The target is the bacterial restriction endonuclease subunit S.

Target sequence: MWVRLEDIFHLQAGRFISASEIYGEYKEGLYPCYGGNGLRGFVKTYNREGKFPIIGRQGALCGNINFAEGKFYSTEHAVVVETFSNTDTLWANYFLIQLNLNQYATATAQPGLAVNKINDVLIPLPH

Starting nanobody, numbered sequentially along its chain: EVQLVESGGGLVQTGGSLRLSCTASGSISSLIFMGWYRQVPGTQYELVAGIILGVFKPYEDSVKGRFTISRDNAKNTLYLQMNSLKPEDTGMYYCAGFSVSSRRMSWGQGTQVTVSS

The predicted pose of the binder on its target:
Amino acid sequence: MWVRLEDIFHLQAGRFISASEIYGEYKEGLYPCYGGNGLRGFVKTYNREGKFPIIGRQGALCGNINFAEGKFYSTEHAVVVETFSNTDTLWANYFLIQLNLNQYATATAQPGLAVNKINDVLIPLPH
Amino acid sequence: EVQLVESGGGLVQTGGSLRLSCTASGSISSLIFMGWYRQVPGTQYELVAGIILGVFKPYEDSVKGRFTISRDNAKNTLYLQMNSLKPEDTGMYYCAGFSVSSRRMSWGQGTQVTVSS
Repeated sequence: MWVRLEDIFHLQAGRFISASEIYGEYKEGLYPCYGGNGLRGFVKTYNREGKFPIIGRQGALCGNINFAEGKFYSTEHAVVVETFSNTDTLWANYFLIQLNLNQYATATAQPGLAVNKINDVLIPLPH
Repeated sequence: EVQLVESGGGLVQTGGSLRLSCTASGSISSLIFMGWYRQVPGTQYELVAGIILGVFKPYEDSVKGRFTISRDNAKNTLYLQMNSLKPEDTGMYYCAGFSVSSRRMSWGQGTQVTVSS
């Protein structure tokens, strides 16, 4: 039996932030900023708080999985993974790593992975 | 919703072994994740070992080579074989499983493991 990834998780991309607002090094008062290729740097604001896997969806490492904890900022190229109930998400991080999502990326000079493509990834249920 | 009941915890000396069991009230074959978590007093839960999609078995680094997770679908039972136990392995051990149909993690009540020096 097969299910789609969107049947297991809720996927939400973040919001644009200008490169000029992203600092290369941590300083007190800044938050991690996740983009298409993983951690991009640190920013003065956050748009998420909690423990979530993050799927990067642009660049050479698109399909990468990072586990974010605490307050952080996700850009439009970073997809936050939620469960549909208030459950532990660490297992989801290991689960997503096993899917090797890079295989679904576009084969271009700037690889990309659309959220609707990720949502439609088919998962065989174990027997 | 599946119910999970742990057993097999206890007091054991450093270097000893225990085998934890987690028996489910129904079929475990459709669970996309089953695993063992532990909580040392004053700390957060950590995933000790898991089975993902029935086949992939992640382990916490501190238990690799000492712990082995397995399951028996016919008995609806998940196991954790714990060898070469250390005092830092002391904690409450919980069985957990995730079902797509409920979209929720089911948890057992826990079984205490205490490793004396």

No experiment stands behind the structures or binding outcomes here; all are predictions.

If P58V goes into the binder, is the complex more or less stable? More stable, by prediction. In CDR2, Val58 rests against the target's Tyr94 as proline does, while the binder's Leu47 newly reaches target Leu90 and its Ile52 reaches target Gln98. Removing proline's rigid ring may let this stretch settle closer. The variant becomes the template, the best design so far, on which the next step builds.

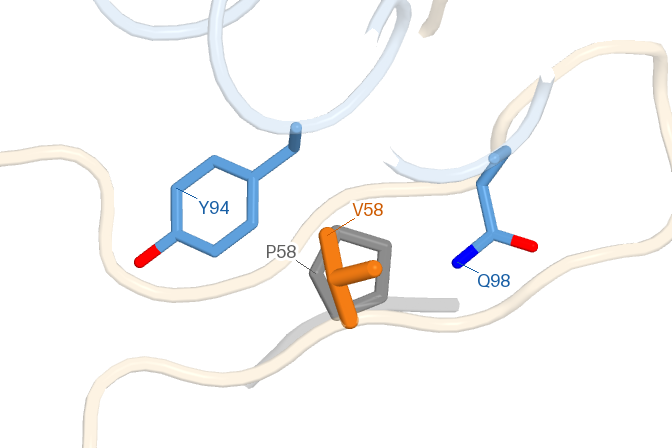
P58V beside target Tyr94 and Gln98, with the old side chain gray, the new one orange and target residues blue. Dashes in these pictures mark polar contacts in a single prediction; the text goes by what most predictions agree on, which may be fewer bonds.

How would you describe the impact of S29N on binding? Negligible, the prediction suggests. Ser29 in CDR1 only grazes the target's terminal Pro126 and His127. The longer asparagine makes firmer contact with His127, but that appears to be worth little alone, and the template keeps serine.

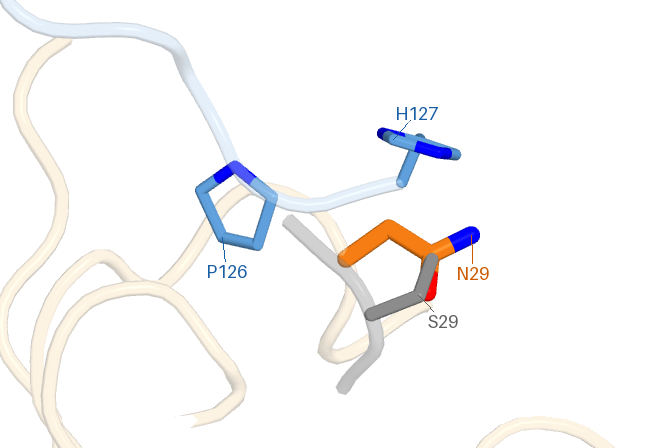
S29N beside target Pro126 and His127.

What is the binding outcome of S29R/F33I/I52L? Greatly impaired predicted binding. In the template, Phe33 in CDR1 meets target Trp91, and Ile52 in CDR2 meets target Tyr94, Phe95 and Gln98. The variant cannot be placed reliably, so its contacts are unknown. Reshaping two side chains facing this aromatic helix may spoil the fit, though the binder's new Arg29 could also contribute. None is kept.

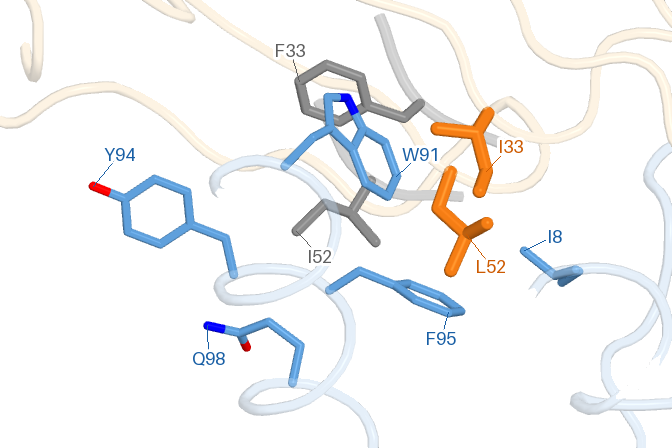
I52L and F33I with target Trp91, Tyr94, Phe95 and Gln98.

Would G54F/R103Y/R104L make the complex more or less stable? Less stable, as modelled, so the template stands. Phe54 in CDR2 gains contact with target Pro126. In CDR3, however, Tyr103 still touches target Asp7 but loses arginine's hydrogen bond to that backbone and its contact with target Phe84, while Leu104 finds no steady partner. The binder's Ile32 and Leu47 also leave target Trp91. These losses plausibly outweigh the gain.

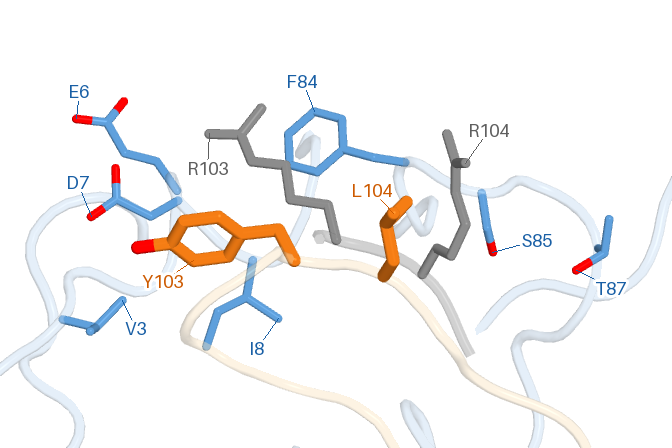
R103Y and R104L with target Asp7, Phe84 and Ser85.

What impact would you expect from S29N/L31F/L53M? A positive one on predicted binding. Leu53 in CDR2 meets only target Phe95, whereas the longer, flexible methionine also reaches Leu99, Ile123 and Pro124, a hydrophobic patch that suits its chemistry. In CDR1, Asn29 engages target Pro126 and His127, Phe31 stays peripheral, and Ile32 trades target Ile8 and Trp91 for Ile123. This step cannot divide the credit, and all three substitutions enter the template.

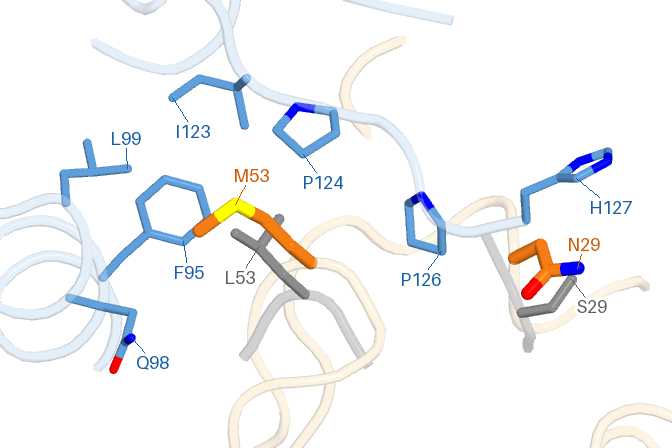
L53M and S29N with target Phe95, Leu99, Ile123, Pro124, Pro126 and His127.

How would you characterise binding after N29D? Impaired, by prediction. Where the binder's Asn29 lies against target Pro126 and His127, aspartate only skims them, and the binder's Ile32 shifts from target Ile123 back to Ile8 and Trp91. Asparagine and aspartate are nearly the same size, so the negative charge or the lost hydrogen-bond donor is the likely problem. Asn29 stays.

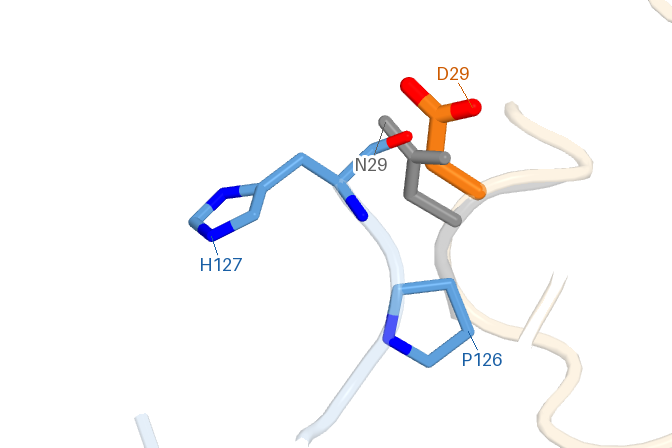
N29D beside target Pro126 and His127.

If F33S goes in, does the complex gain or lose stability? It is predicted to lose stability. The binder's Ser33 still touches target Trp91, but a small polar group probably covers that broad ring less well than phenylalanine. Elsewhere, the binder's Ile52 leaves target Tyr94, and its Arg103 loses the hydrogen bond to the target's Asp7 backbone. Phe33 is retained.

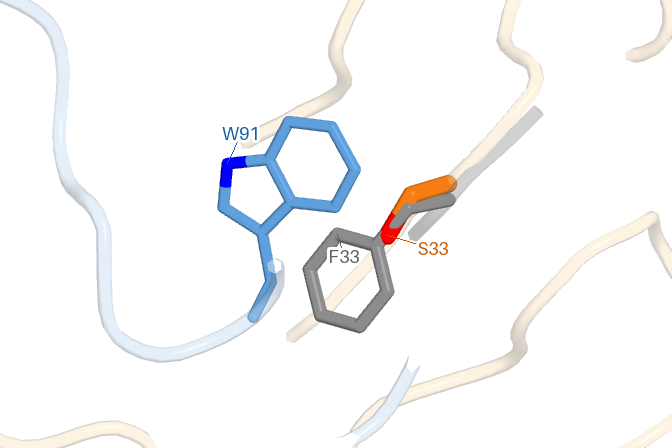
F33S beside target Trp91.

How does R103F affect binding? Negatively, in the prediction. The template's Arg103 forms a salt bridge with target Asp7, hydrogen-bonds to that residue's backbone, leans on target Phe84 and bonds through its own backbone to target Ser85. Phenylalanine merely rests against Asp7. This acidic spot seems to prefer a positive, hydrogen-bonding partner to an aromatic ring, and arginine stays.

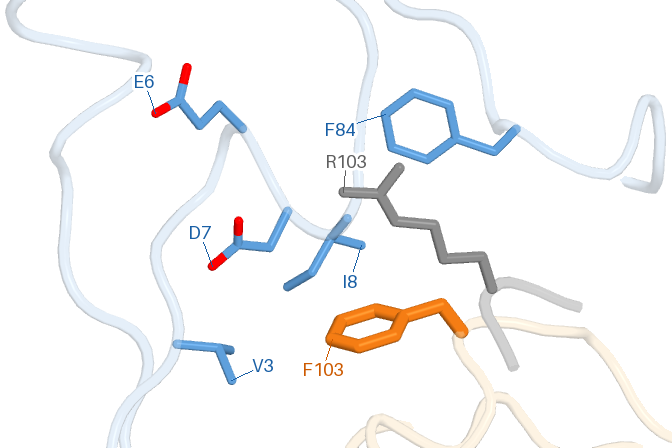
R103F with target Glu6, Asp7 and Phe84.

What becomes of binding with N29D/F56Y? It is predicted to weaken, and neither substitution is kept. The binder's Asp29 holds target His127 but lets go of Pro126, while Tyr56 in CDR2 meets target Gln98 as phenylalanine does. Since N29D is unfavorable alone, it could account for the result, leaving the effect of tyrosine's hydroxyl uncertain.

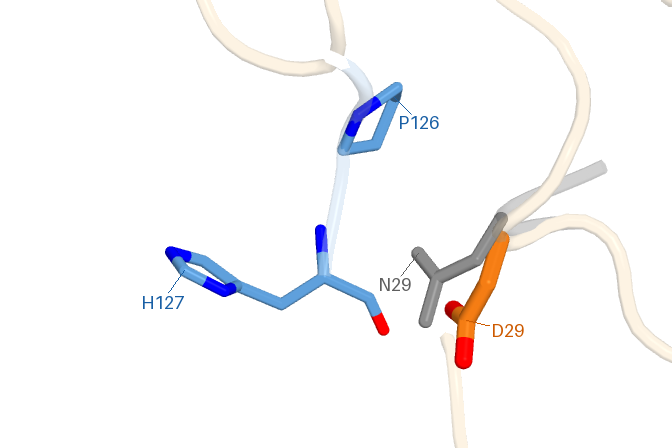
N29D near target Pro126 and His127.

Is the complex more or less stable with I32L/F33M/F56Y? Much less stable, as computed. The binder's Ile32 contacts target Phe95, Ile123 and Leu125; leucine keeps Phe95 but swaps the others for Ile8 and Trp91. The binder's Met33 and Tyr56 retain their predecessors' partners. Altered branching at 32 and the missing ring at 33 may loosen the fit, though the contacts hardly explain so large a drop. The template is unchanged.

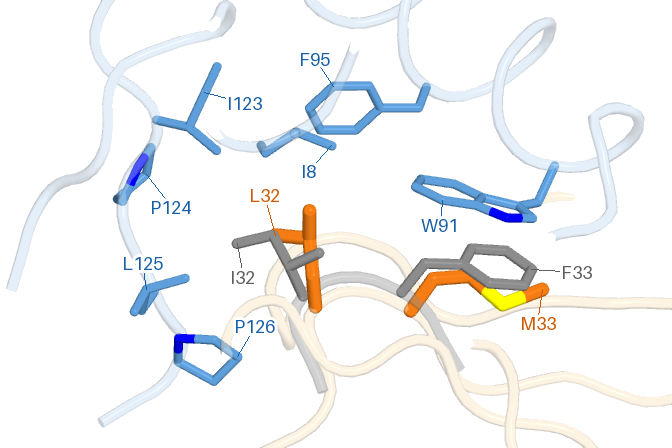
I32L and F33M with target Ile8, Trp91, Phe95, Ile123 and Leu125.

How would you judge the impact of N29M/F98I/R104L? Negative for predicted binding, so none carries forward. Phe98 in CDR3 spans target Ile8 and Trp91, but the smaller isoleucine reaches only Trp91. The binder's Met29 keeps target His127 and loses Pro126. Its Leu104 picks up target Phe84, apparently too little to compensate.

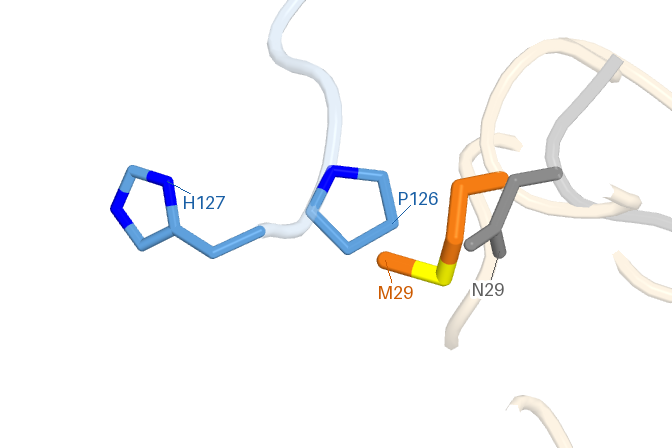
N29M beside target Pro126 and His127.

What binding outcome follows from Y59N/R104S? Improved predicted binding. Position 59 in CDR2 only brushes target Tyr94, and position 104 in CDR3 only brushes target Ser85, both before and after. The binder's Ile32 gains target Ile8, while its Arg103 loses the hydrogen bond to the target's Asp7 backbone but keeps the salt bridge. These contacts offer no clear explanation. Both substitutions join the template.

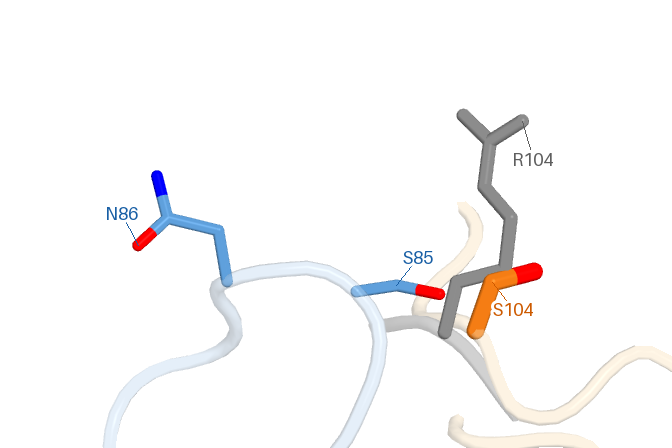
R104S beside target Ser85 and Asn86.

Would N29D/M53L leave the complex more or less stable? Far less stable, by prediction. The binder's Leu53 keeps target Phe95 but gives up Leu99, Ile123 and Pro124, and its Asp29 loses target Pro126. Both substitutions loosen the hold on the target's C-terminal stretch, which may explain the size of the drop. Neither is adopted.

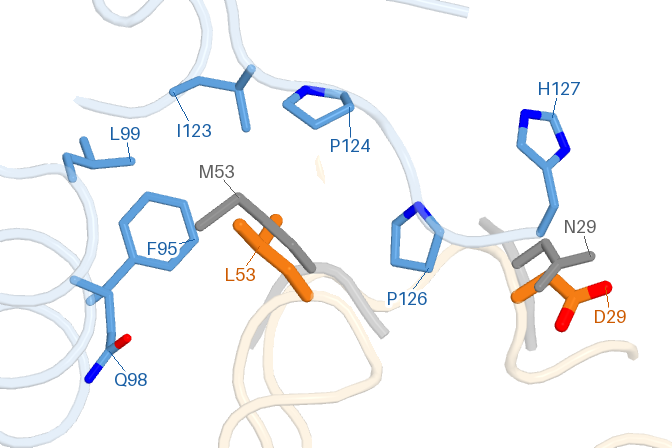
M53L and N29D with target Phe95, Leu99, Ile123, Pro124, Pro126 and His127.

What is the impact of M53K/G54T/S104R on binding? Strongly negative, as modelled. The binder's Lys53 merely skirts the hydrophobic patch that methionine covers, probably because burying a charge there is costly. Its Thr54 has no lasting target contact, and its Arg104 stays at the edge of target Ser85. Lysine is the natural suspect, although it is not tested alone. The template stands.

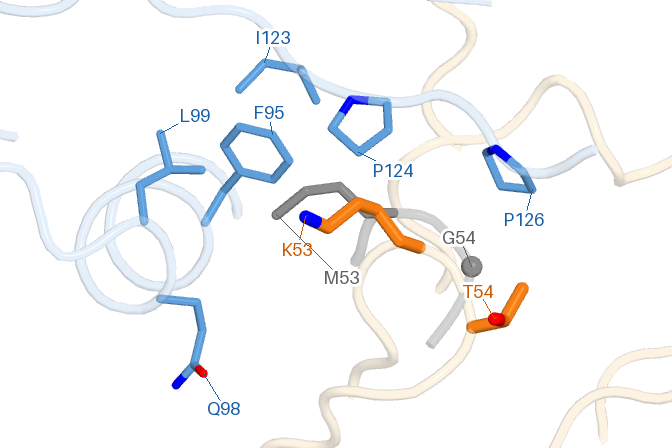
M53K and G54T with target Phe95, Leu99, Ile123, Pro124 and Pro126.

How would you characterise binding with N29L/F33I/F56I? Severely impaired, the prediction says, and the variant is dropped. The template uses these positions to meet the target's terminal residues, Trp91 and Gln98, respectively. No dependable arrangement of the new complex emerges, so blaming the loss of two aromatic rings remains a guess.

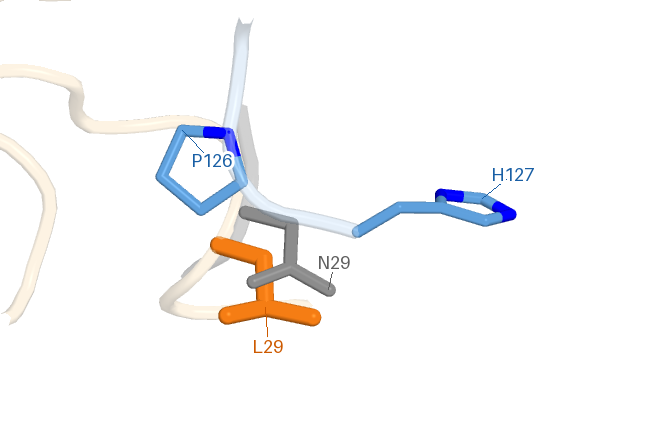
N29L beside target Pro126 and His127.

If M53L goes in alone, is the complex more or less stable? Less stable, as computed. The binder's Leu53 touches target Phe95 and Ile123 but misses Leu99 and Pro124, and its Ile32 loses target Ile123. This step isolates position 53: leucine and methionine are both hydrophobic, so reach and flexibility probably make the difference. Met53 stays.

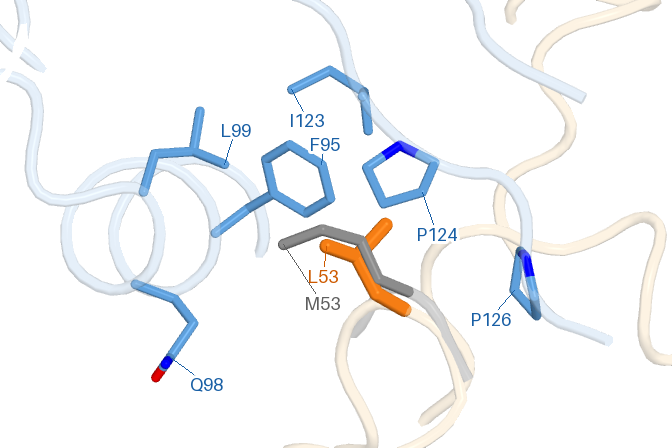
M53L with target Phe95, Leu99, Ile123 and Pro124.

How would you describe the effect of I32M/V100A? Strongly negative for predicted binding, so neither is kept. The binder's Met32 has the same partners as isoleucine, while Ala100 in CDR3 keeps target Val3 but loses Asp7. The binder also loses the Arg103 salt bridge and contacts with target Leu99 and Pro126. Despite new hydrogen bonds involving backbone atoms, the changed shapes seem to unsettle important neighbors.

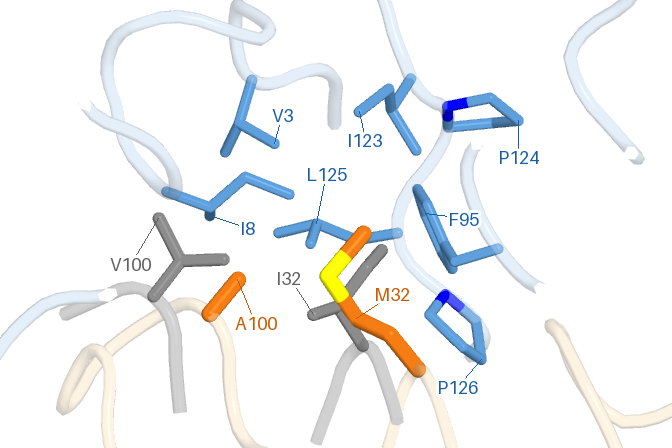
I32M and V100A with target Val3, Ile8, Phe95 and Ile123.

What is the binding outcome of F33D/F56M/F98Y? Greatly impaired predicted binding, and the template stands. Its Phe33 and Phe98 both meet target Trp91, and its Phe56 meets target Gln98. The variant's placement is too uncertain to read new contacts, but a carboxylate facing the tryptophan is a plausible liability.

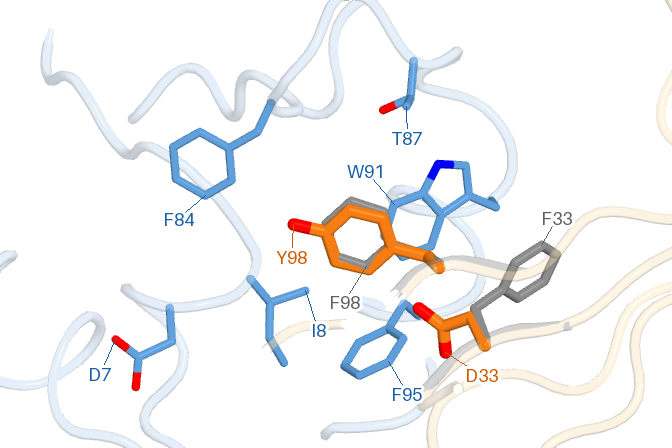
F98Y and F33D, laid onto the template's pose, with target Ile8, Trp91 and Phe95.

The best design overall carries S29N/L31F/L53M/P58V/Y59N/R104S. It is predicted to bind far better than the starting nanobody, with a confidently modelled interface.

Final sequence: EVQLVESGGGLVQTGGSLRLSCTASGSINSFIFMGWYRQVPGTQYELVAGIIMGVFKVNEDSVKGRFTISRDNAKNTLYLQMNSLKPEDTGMYYCAGFSVSSRSMSWGQGTQVTVSS

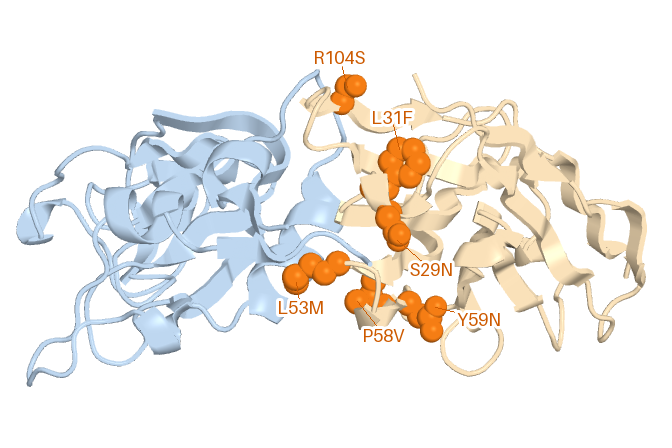
The whole final complex, with the target pale blue, the binder pale orange and side chains that differ from the start as orange spheres.

The predictions favor a binder that covers the target's helical face around Trp91, Tyr94 and Phe95 with hydrophobic side chains. The binder's Phe33, Phe98, Leu47 and Met105 gather around the tryptophan, while its Ile32, Ile52, Val58 and Phe56 extend the coverage as far as target Gln98. Single substitutions support phenylalanine over serine at 33, valine over proline at 58, and flexible methionine over leucine at 53, reaching target Leu99 and Pro124.

Around this core, they favor polar binder residues: positive Arg103 against target Asp7 and neutral Asn29 against target Pro126 and His127. Framework Tyr37, never varied, hydrogen-bonds to target Asp88. The binder's Phe31, Asn59 and Ser104 arrive only in combinations, so their individual worth is unknown. The predictions argue against aspartate at 29, an aromatic ring at 103 and giving up the ring at 33, and, less certainly, against a charge at 53, reshaping 32, or shrinking 98 or 100.